User: Which surface does this nanobody cover on its target, the AraC/XylS-type helix-turn-helix domain of the Escherichia coli melibiose operon regulatory protein?

Target: SQMLGFIAENYDQALTINDVAEHVKLNANYAMGIFQRVMQLTMKQYITAMRINHVRALLSDTDKSILDIALTAGFRSSSRFYSTFGKYVGMSPQQYRKL

Starting nanobody: EVQLVESGGGVVQPGGSLRLSCAASGFTISSYLLYWYRQAAGIERELIASINPNGDTFYVDSVKGRFTISRDNSENTMYLQMNSLRAEDTGLYYCAALDRPGIPILGGLYWGQGTLVTVSS

In silico complex, binder last:
Amino acid sequence: SQMLGFIAENYDQALTINDVAEHVKLNANYAMGIFQRVMQLTMKQYITAMRINHVRALLSDTDKSILDIALTAGFRSSSRFYSTFGKYVGMSPQQYRKL
Amino acid sequence: EVQLVESGGGVVQPGGSLRLSCAASGFTISSYLLYWYRQAAGIERELIASINPNGDTFYVDSVKGRFTISRDNSENTMYLQMNSLRAEDTGLYYCAALDRPGIPILGGLYWGQGTLVTVSS
């Protein structure tokens, strides 16, 4: 739960696995192993999912451009953003906004 | 109890067609986000198609133009029409449903048990 809290507060920044491990005072490989065992997904997958979840909320709650929203959530590449959003959400950002 | 039951899988030759069904009970499919996933041997389940409450559809590139997702609200059933089937389409096909907009990998999905599609000569 400490790892989850730290990720929830920091996913929109240049967050690394080492940063999470240092926060909870654990070896990085050990922290990743515990995380994957408990959560049933990798720490990297979880951080990415949290960024996409933030994008998803902003798409619903604001009129900001899709590109601006992606930048706010920590994405630096528009092509990577669109591919990642589709992979994680199962629809385009434009489709999601119309819900 | 929420239940999803897939059917329609079978053995088909390359270039052939199959229609998969996903019968839902315990909820009304028209208000849910609905998905088809497939799982080839040794690979994680992968999203291939979705339909949302507005009727918008989404497809991954490998199935665009060949597969069509649809739903029949009066039968509470989702379908996947698969045309021009290829060997790479072989796998276990699952339907899934999410009751609110979200991210499947973070959980909250209801899953069916899967139906097997084999594309071989």

Model: It covers several helices and an adjoining loop. CDR2 lies along the target's Gly90–Met91 loop and reaches Gln95 and Lys98, while CDR3 sets hydrophobic side chains against target Ala49, Ile52 and Tyr88. Numbering is sequential along each chain, without an antibody scheme. All structures and binding outcomes here are predictions from a modelled interface, not measurements.

User: What does the swap Asn52→Tyr in CDR2 do?

Model: This candidate is predicted to bind more weakly than the start. Binder Asn52 rests against target Leu99, and a large ring may not fit there, though the variant has no reliable pose to confirm that.

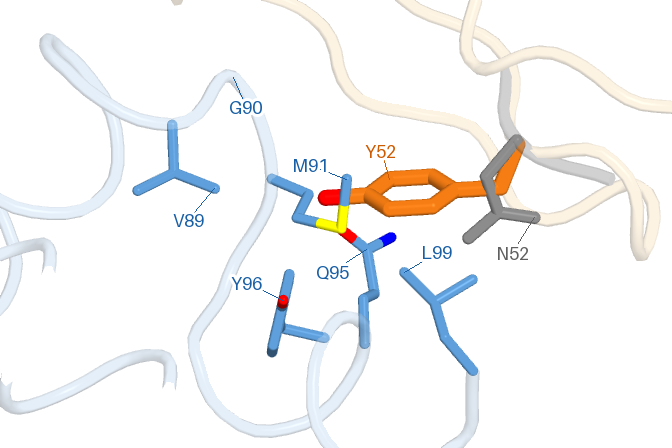
Binder Asn52→Tyr is overlaid on the earlier pose near target Met91 and Leu99, with the old side chain gray, the new one orange and target residues blue. Throughout, dashed lines are the polar contacts of just the one model drawn; a bond that most other predictions lack is treated as absent in the text.

User: And Asn54→Tyr, in the same loop?

Model: The swap is predicted to impair binding. Binder Asn54 hydrogen-bonds to the backbone of target Lys98. Tyrosine's placement is uncertain, but it probably cannot reproduce the short amide's geometry.

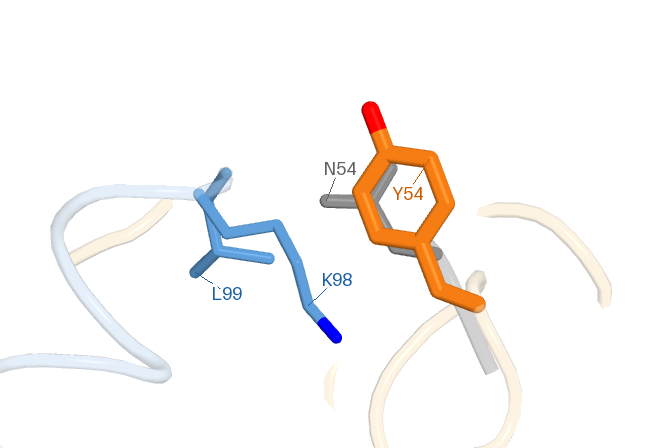
Binder Asn54→Tyr is shown beside target Lys98 and Leu99.

User: What about Pro101→Gly with Ile105→Leu in CDR3?

Model: Together they are predicted to destabilize the complex greatly. Binder Pro101 nestles against target Tyr96 and Leu99, its backbone hydrogen-bonded to Arg56, while binder Ile105 meets target Gln45 and Tyr88. Glycine may loosen the loop and leucine alter its fit, but no dependable structure emerges, and neither swap can be blamed alone.

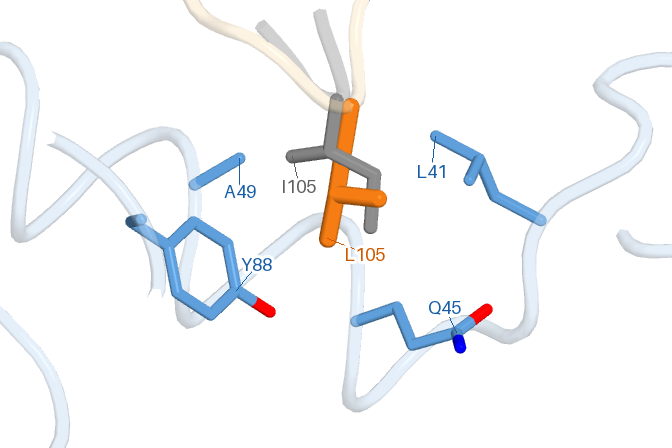
Binder Ile105→Leu appears with target Leu41, Gln45, Ala49 and Tyr88.

User: How does Asn54→Ile with Asp56→Tyr fare in CDR2?

Model: This candidate is predicted to bind far more weakly. It removes both side chains that hold target Lys98, the hydrogen-bonding amide and the salt-bridging carboxylate. Losing that polar pairing is a plausible cause, although the new arrangement is unresolved.

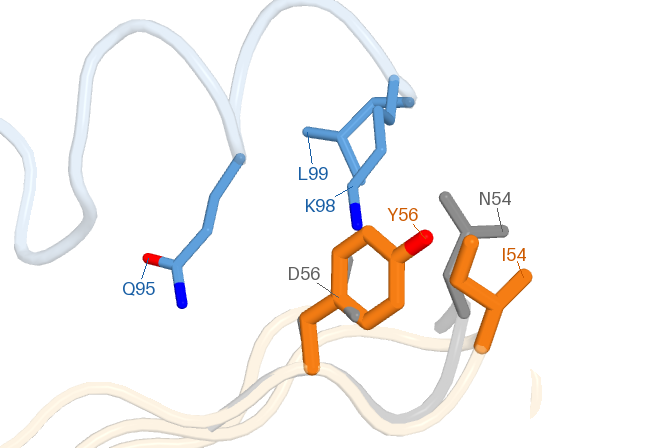
Binder Asn54→Ile and Asp56→Tyr are laid onto the earlier pose near target Gln95, Lys98 and Leu99.

User: Suppose CDR2 takes Ser50→Met?

Model: That is predicted to impair binding severely. Binder Ser50 hydrogen-bonds to the backbone of target Gly90, whose lack of a side chain allows a close approach. Methionine cannot be placed with confidence, but it has no hydroxyl and likely needs too much room.

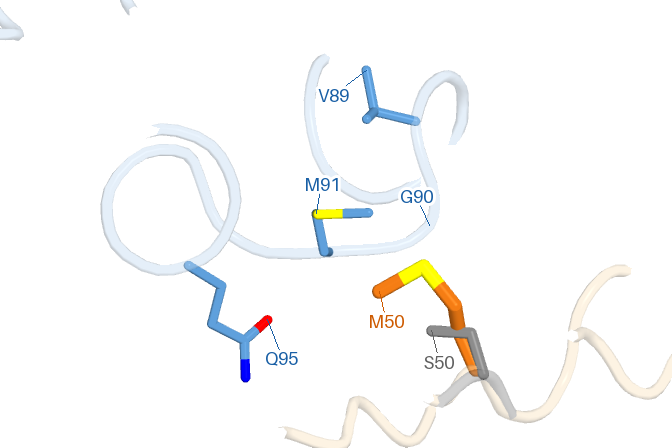
Binder Ser50→Met is superimposed on the earlier pose beside target Val89, Gly90 and Met91.

User: What happens with Tyr35→Arg in CDR1?

Model: It is predicted to destabilize the complex. Binder Tyr35 only grazes target Val89, and the variant's pose is uncertain, so the contacts do not explain this result.

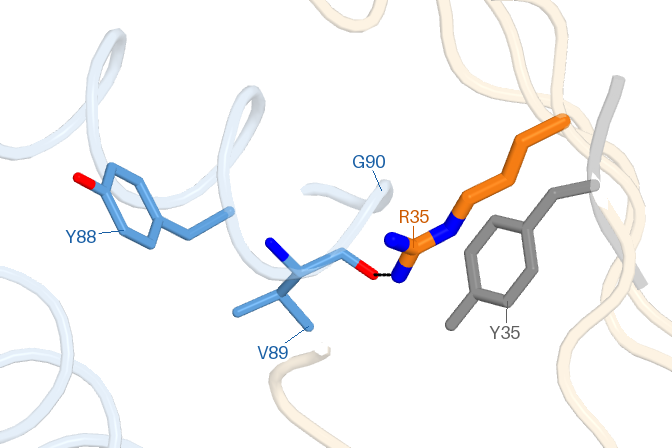
Binder Tyr35→Arg is drawn with target Tyr88, Val89 and Gly90.

User: And Pro101→Leu on its own?

Model: The nanobody is predicted to bind much more weakly. No trustworthy pose results, but proline's ring may shape CDR3 to meet target Arg56, Tyr96 and Leu99 in a way that hydrophobic bulk cannot replace.

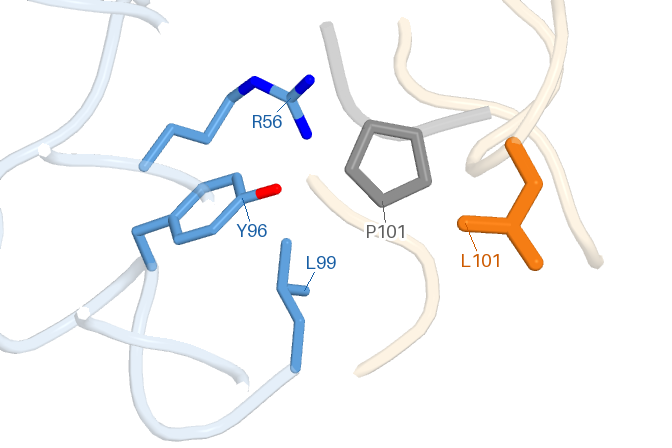
Binder Pro101→Leu is overlaid on the earlier pose by target Arg56, Tyr96 and Leu99.

User: What does Phe58→Trp do in CDR2?

Model: This candidate is predicted to bind more tightly and replaces the start as the running best. Tryptophan keeps phenylalanine's contacts with target Gly86, Gly90 and Met91 and adds Lys87. Its broader ring plausibly suits the backbone exposed by those glycines. Nearby, binder Ser50 takes over from framework Leu47 in pressing against target Gly90.

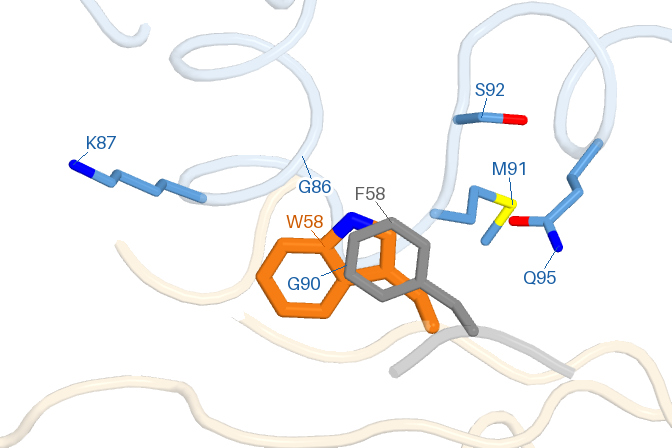
Binder Phe58→Trp is shown against target Gly86, Lys87, Gly90 and Met91.

User: With that carried forward, what about Leu33→Phe in CDR1 plus Leu98→Gly in CDR3?

Model: The pair is predicted to stabilize the complex, so both join the running best. Binder Leu33 only brushes target Met91, whereas phenylalanine settles against both Met91 and Leu99, a nonpolar patch suited to a ring. Binder position 98 makes no lasting target contact before or after. The added packing may explain the gain, but glycine could contribute through loop shape.

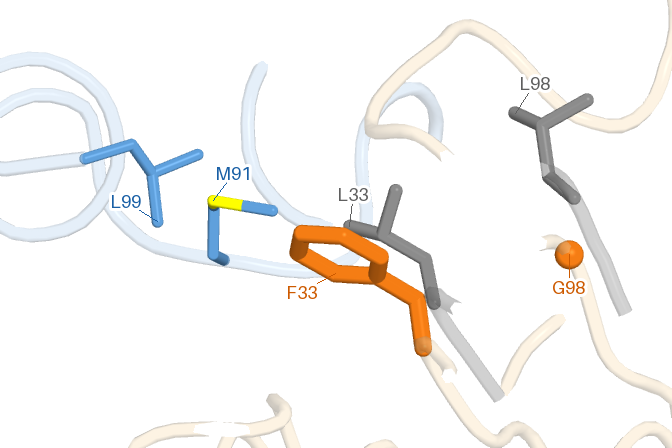
The binder's Leu33→Phe and Leu98→Gly candidate is shown near target Met91 and Leu99.

User: How does Trp58→His compare?

Model: It is predicted to bind more weakly than the running best. Histidine still reaches target Gly86, Gly90 and Met91 but loses Lys87. A smaller, more polar ring probably covers this patch less well.

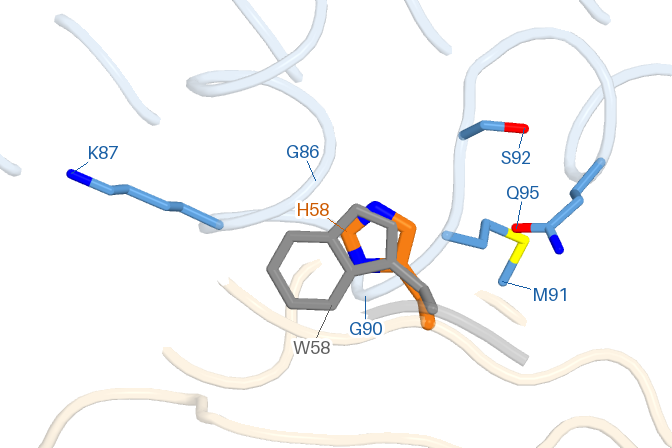
Binder Trp58→His appears beside target Gly86, Lys87, Gly90 and Met91.

User: And Asn52→Leu with Gly102→Thr in CDR3?

Model: Predicted binding is about the same, so neither is kept. Binder Asn52 now only skims the target, while leucine rests on target Met91. Threonine, like glycine, hardly meets target Arg56, Tyr88 and Val89. Binder Ile105 gains packing with target Gln45 as binder Asp56 loses it with target Gln95, perhaps an even trade.

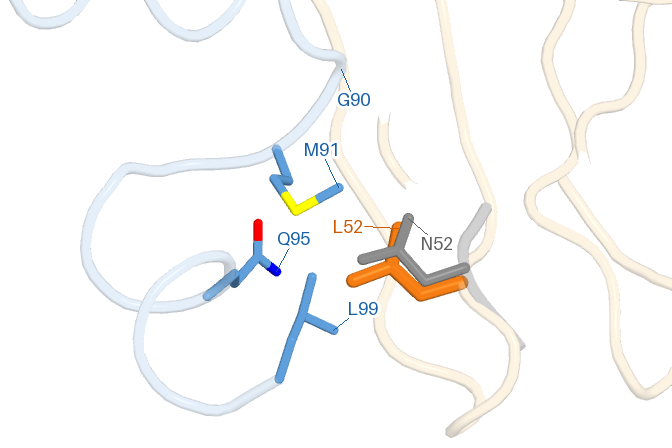
Binder Asn52→Leu is drawn with target Gly90, Met91, Gln95 and Leu99.

User: What comes of Ser50→Asp with Asn54→Gly?

Model: These swaps are predicted to destabilize the complex sharply. In the running best, Ser50 bonds to target Gly90's backbone, while binder Asn54 merely brushes target Leu99. Burying a charge could be costly, and glycine could slacken CDR2, but the pose is unreliable and their effects cannot be separated.

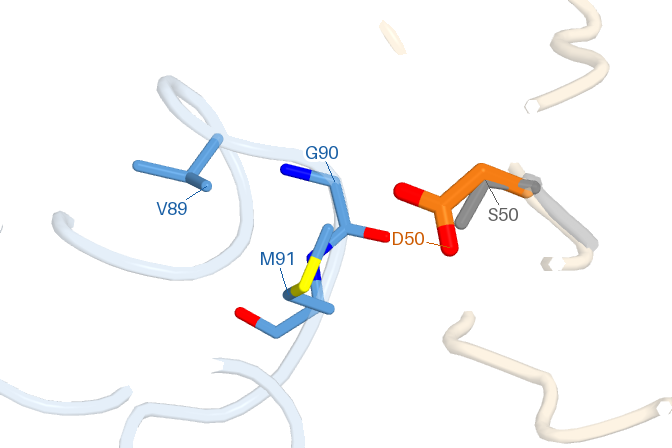
Binder Ser50→Asp is laid onto the earlier pose near target Val89, Gly90 and Met91.

User: What about Trp58→Tyr with Gly102→Thr?

Model: Binding is predicted to hold about level, and the running best stays. Tyrosine covers target Gly86, Gly90 and Met91, while threonine remains peripheral. Binder Ile105 gains packing with target Gln45, and binder Ser50 loses it with target Gly90. Tyrosine misses target Lys87 just as histidine does, suggesting that ring size and character matter more than that contact.

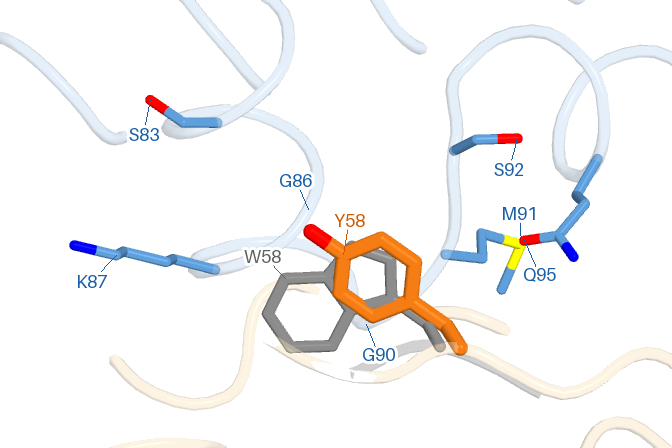
Binder Trp58→Tyr is shown with target Gly86, Lys87, Gly90 and Met91.

User: And Ser50→Phe together with Ile105→Ala?

Model: The combination is predicted to impair binding greatly. Phenylalanine removes the hydroxyl that bonds to target Gly90, and alanine shortens a side chain now lying against target Leu41 and Tyr88. Crowding, a cavity or both could be responsible; there is no credible pose to consult.

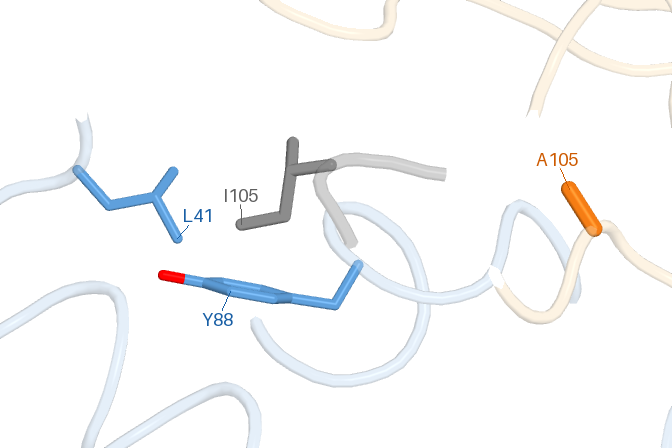
Binder Ile105→Ala is superimposed on the earlier pose beside target Leu41 and Tyr88.

User: What does Asn52→Leu do alone?

Model: It leaves predicted binding essentially unchanged and is not carried forward. Leucine again meets target Met91 and binder Ile105 gains target Gln45, but packing lapses between binder Asp56 and target Gln95, and between binder Ile103 and target Ala49. The matching outcome suggests that Gly102→Thr matters little in the earlier pairing.

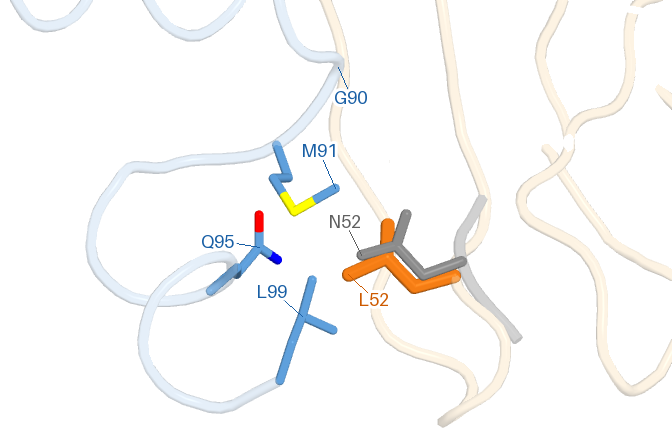
Binder Asn52→Leu appears near target Gly90, Met91, Gln95 and Leu99.

User: How about Pro104→Leu in CDR3?

Model: This swap is predicted to improve binding and enters the running best. Proline only grazes target Tyr88, whereas leucine lies against Tyr88 and Val89 and forms a backbone-to-backbone hydrogen bond with Tyr88. Leucine supplies the backbone NH that proline lacks, which may enable that bond. Binder Ile105 also gains target Gln45, although binder Ser50 and Pro101 lose packing with target Gly90 and Tyr96, respectively.

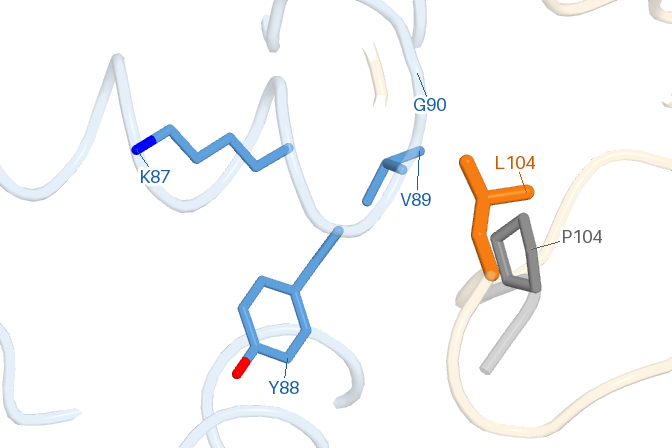
Binder Pro104→Leu is drawn beside target Lys87, Tyr88, Val89 and Gly90.

User: What follows from Trp58→Val?

Model: This candidate is predicted to bind far more weakly. Its pose is unresolved, but a short, branched side chain probably cannot span target Gly86, Lys87, Gly90 and Met91 as the flat indole does.

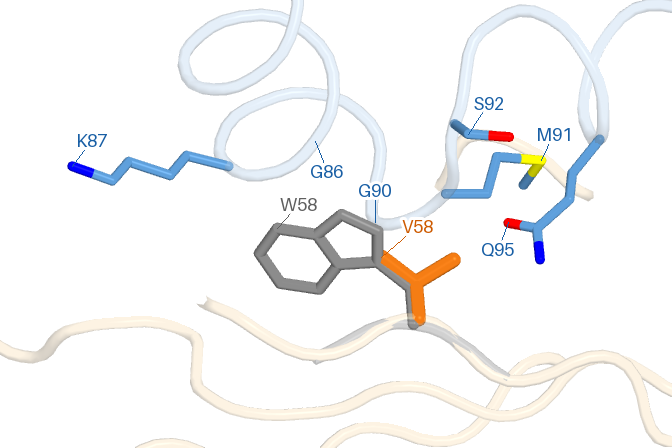
Binder Trp58→Val is overlaid on the earlier pose near target Gly86, Lys87, Gly90 and Met91.

User: And Phe33→Val?

Model: Valine is predicted to destabilize the complex. It loses phenylalanine's hold on target Met91 and Leu99, and new packing of binder Pro101 against target Met91 and Tyr96 apparently fails to compensate. This supports a role for binder Phe33 itself, probably through its reach.

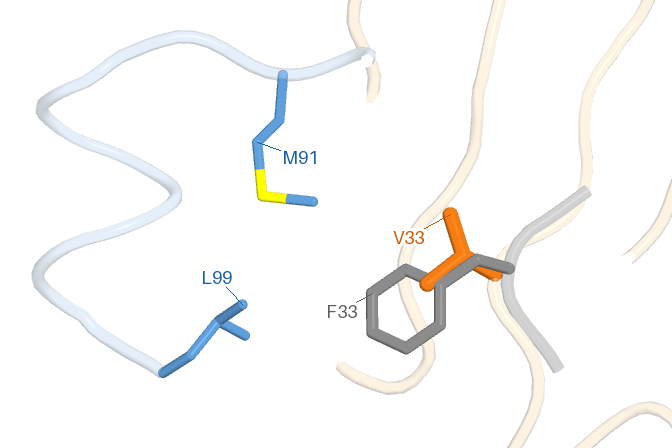
Binder Phe33→Val is shown with target Met91 and Leu99.

User: Which candidate is best overall?

Model: The one carrying Leu33→Phe, Phe58→Trp, Leu98→Gly and Pro104→Leu. It is predicted to bind far more tightly than the start, with moderate confidence in its modelled interface.

Final nanobody: EVQLVESGGGVVQPGGSLRLSCAASGFTISSYFLYWYRQAAGIERELIASINPNGDTWYVDSVKGRFTISRDNSENTMYLQMNSLRAEDTGLYYCAAGDRPGILILGGLYWGQGTLVTVSS

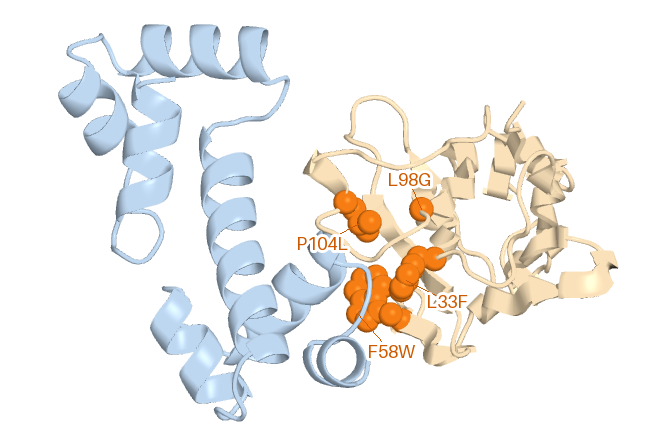
The whole final complex shows the target in pale blue and the binder in pale orange, with side chains that differ from the start as orange spheres.

User: So what does this target want from a binder?

Model: The predictions favor a broad aromatic at binder position 58, tryptophan or possibly tyrosine, over target Gly86 and Gly90, and phenylalanine at binder position 33 against target Met91 and Leu99. In CDR3 they favor Pro101 and the hydrophobic run of Ile103, Leu104 and Ile105 around target Tyr88, including a backbone hydrogen bond from binder Leu104.

They also favor keeping CDR2's short polar residues: Ser50 against target Gly90's backbone, binder Asn54, and binder Asp56 paired with target Lys98, though that aspartate is never swapped alone. Leucine at binder position 52 and threonine at 102 appear tolerated.

On the binder, the predictions argue against bulk at 50, tyrosine at 52 or 54, arginine at 35, valine at 33, histidine or valine at 58, and replacing Pro101.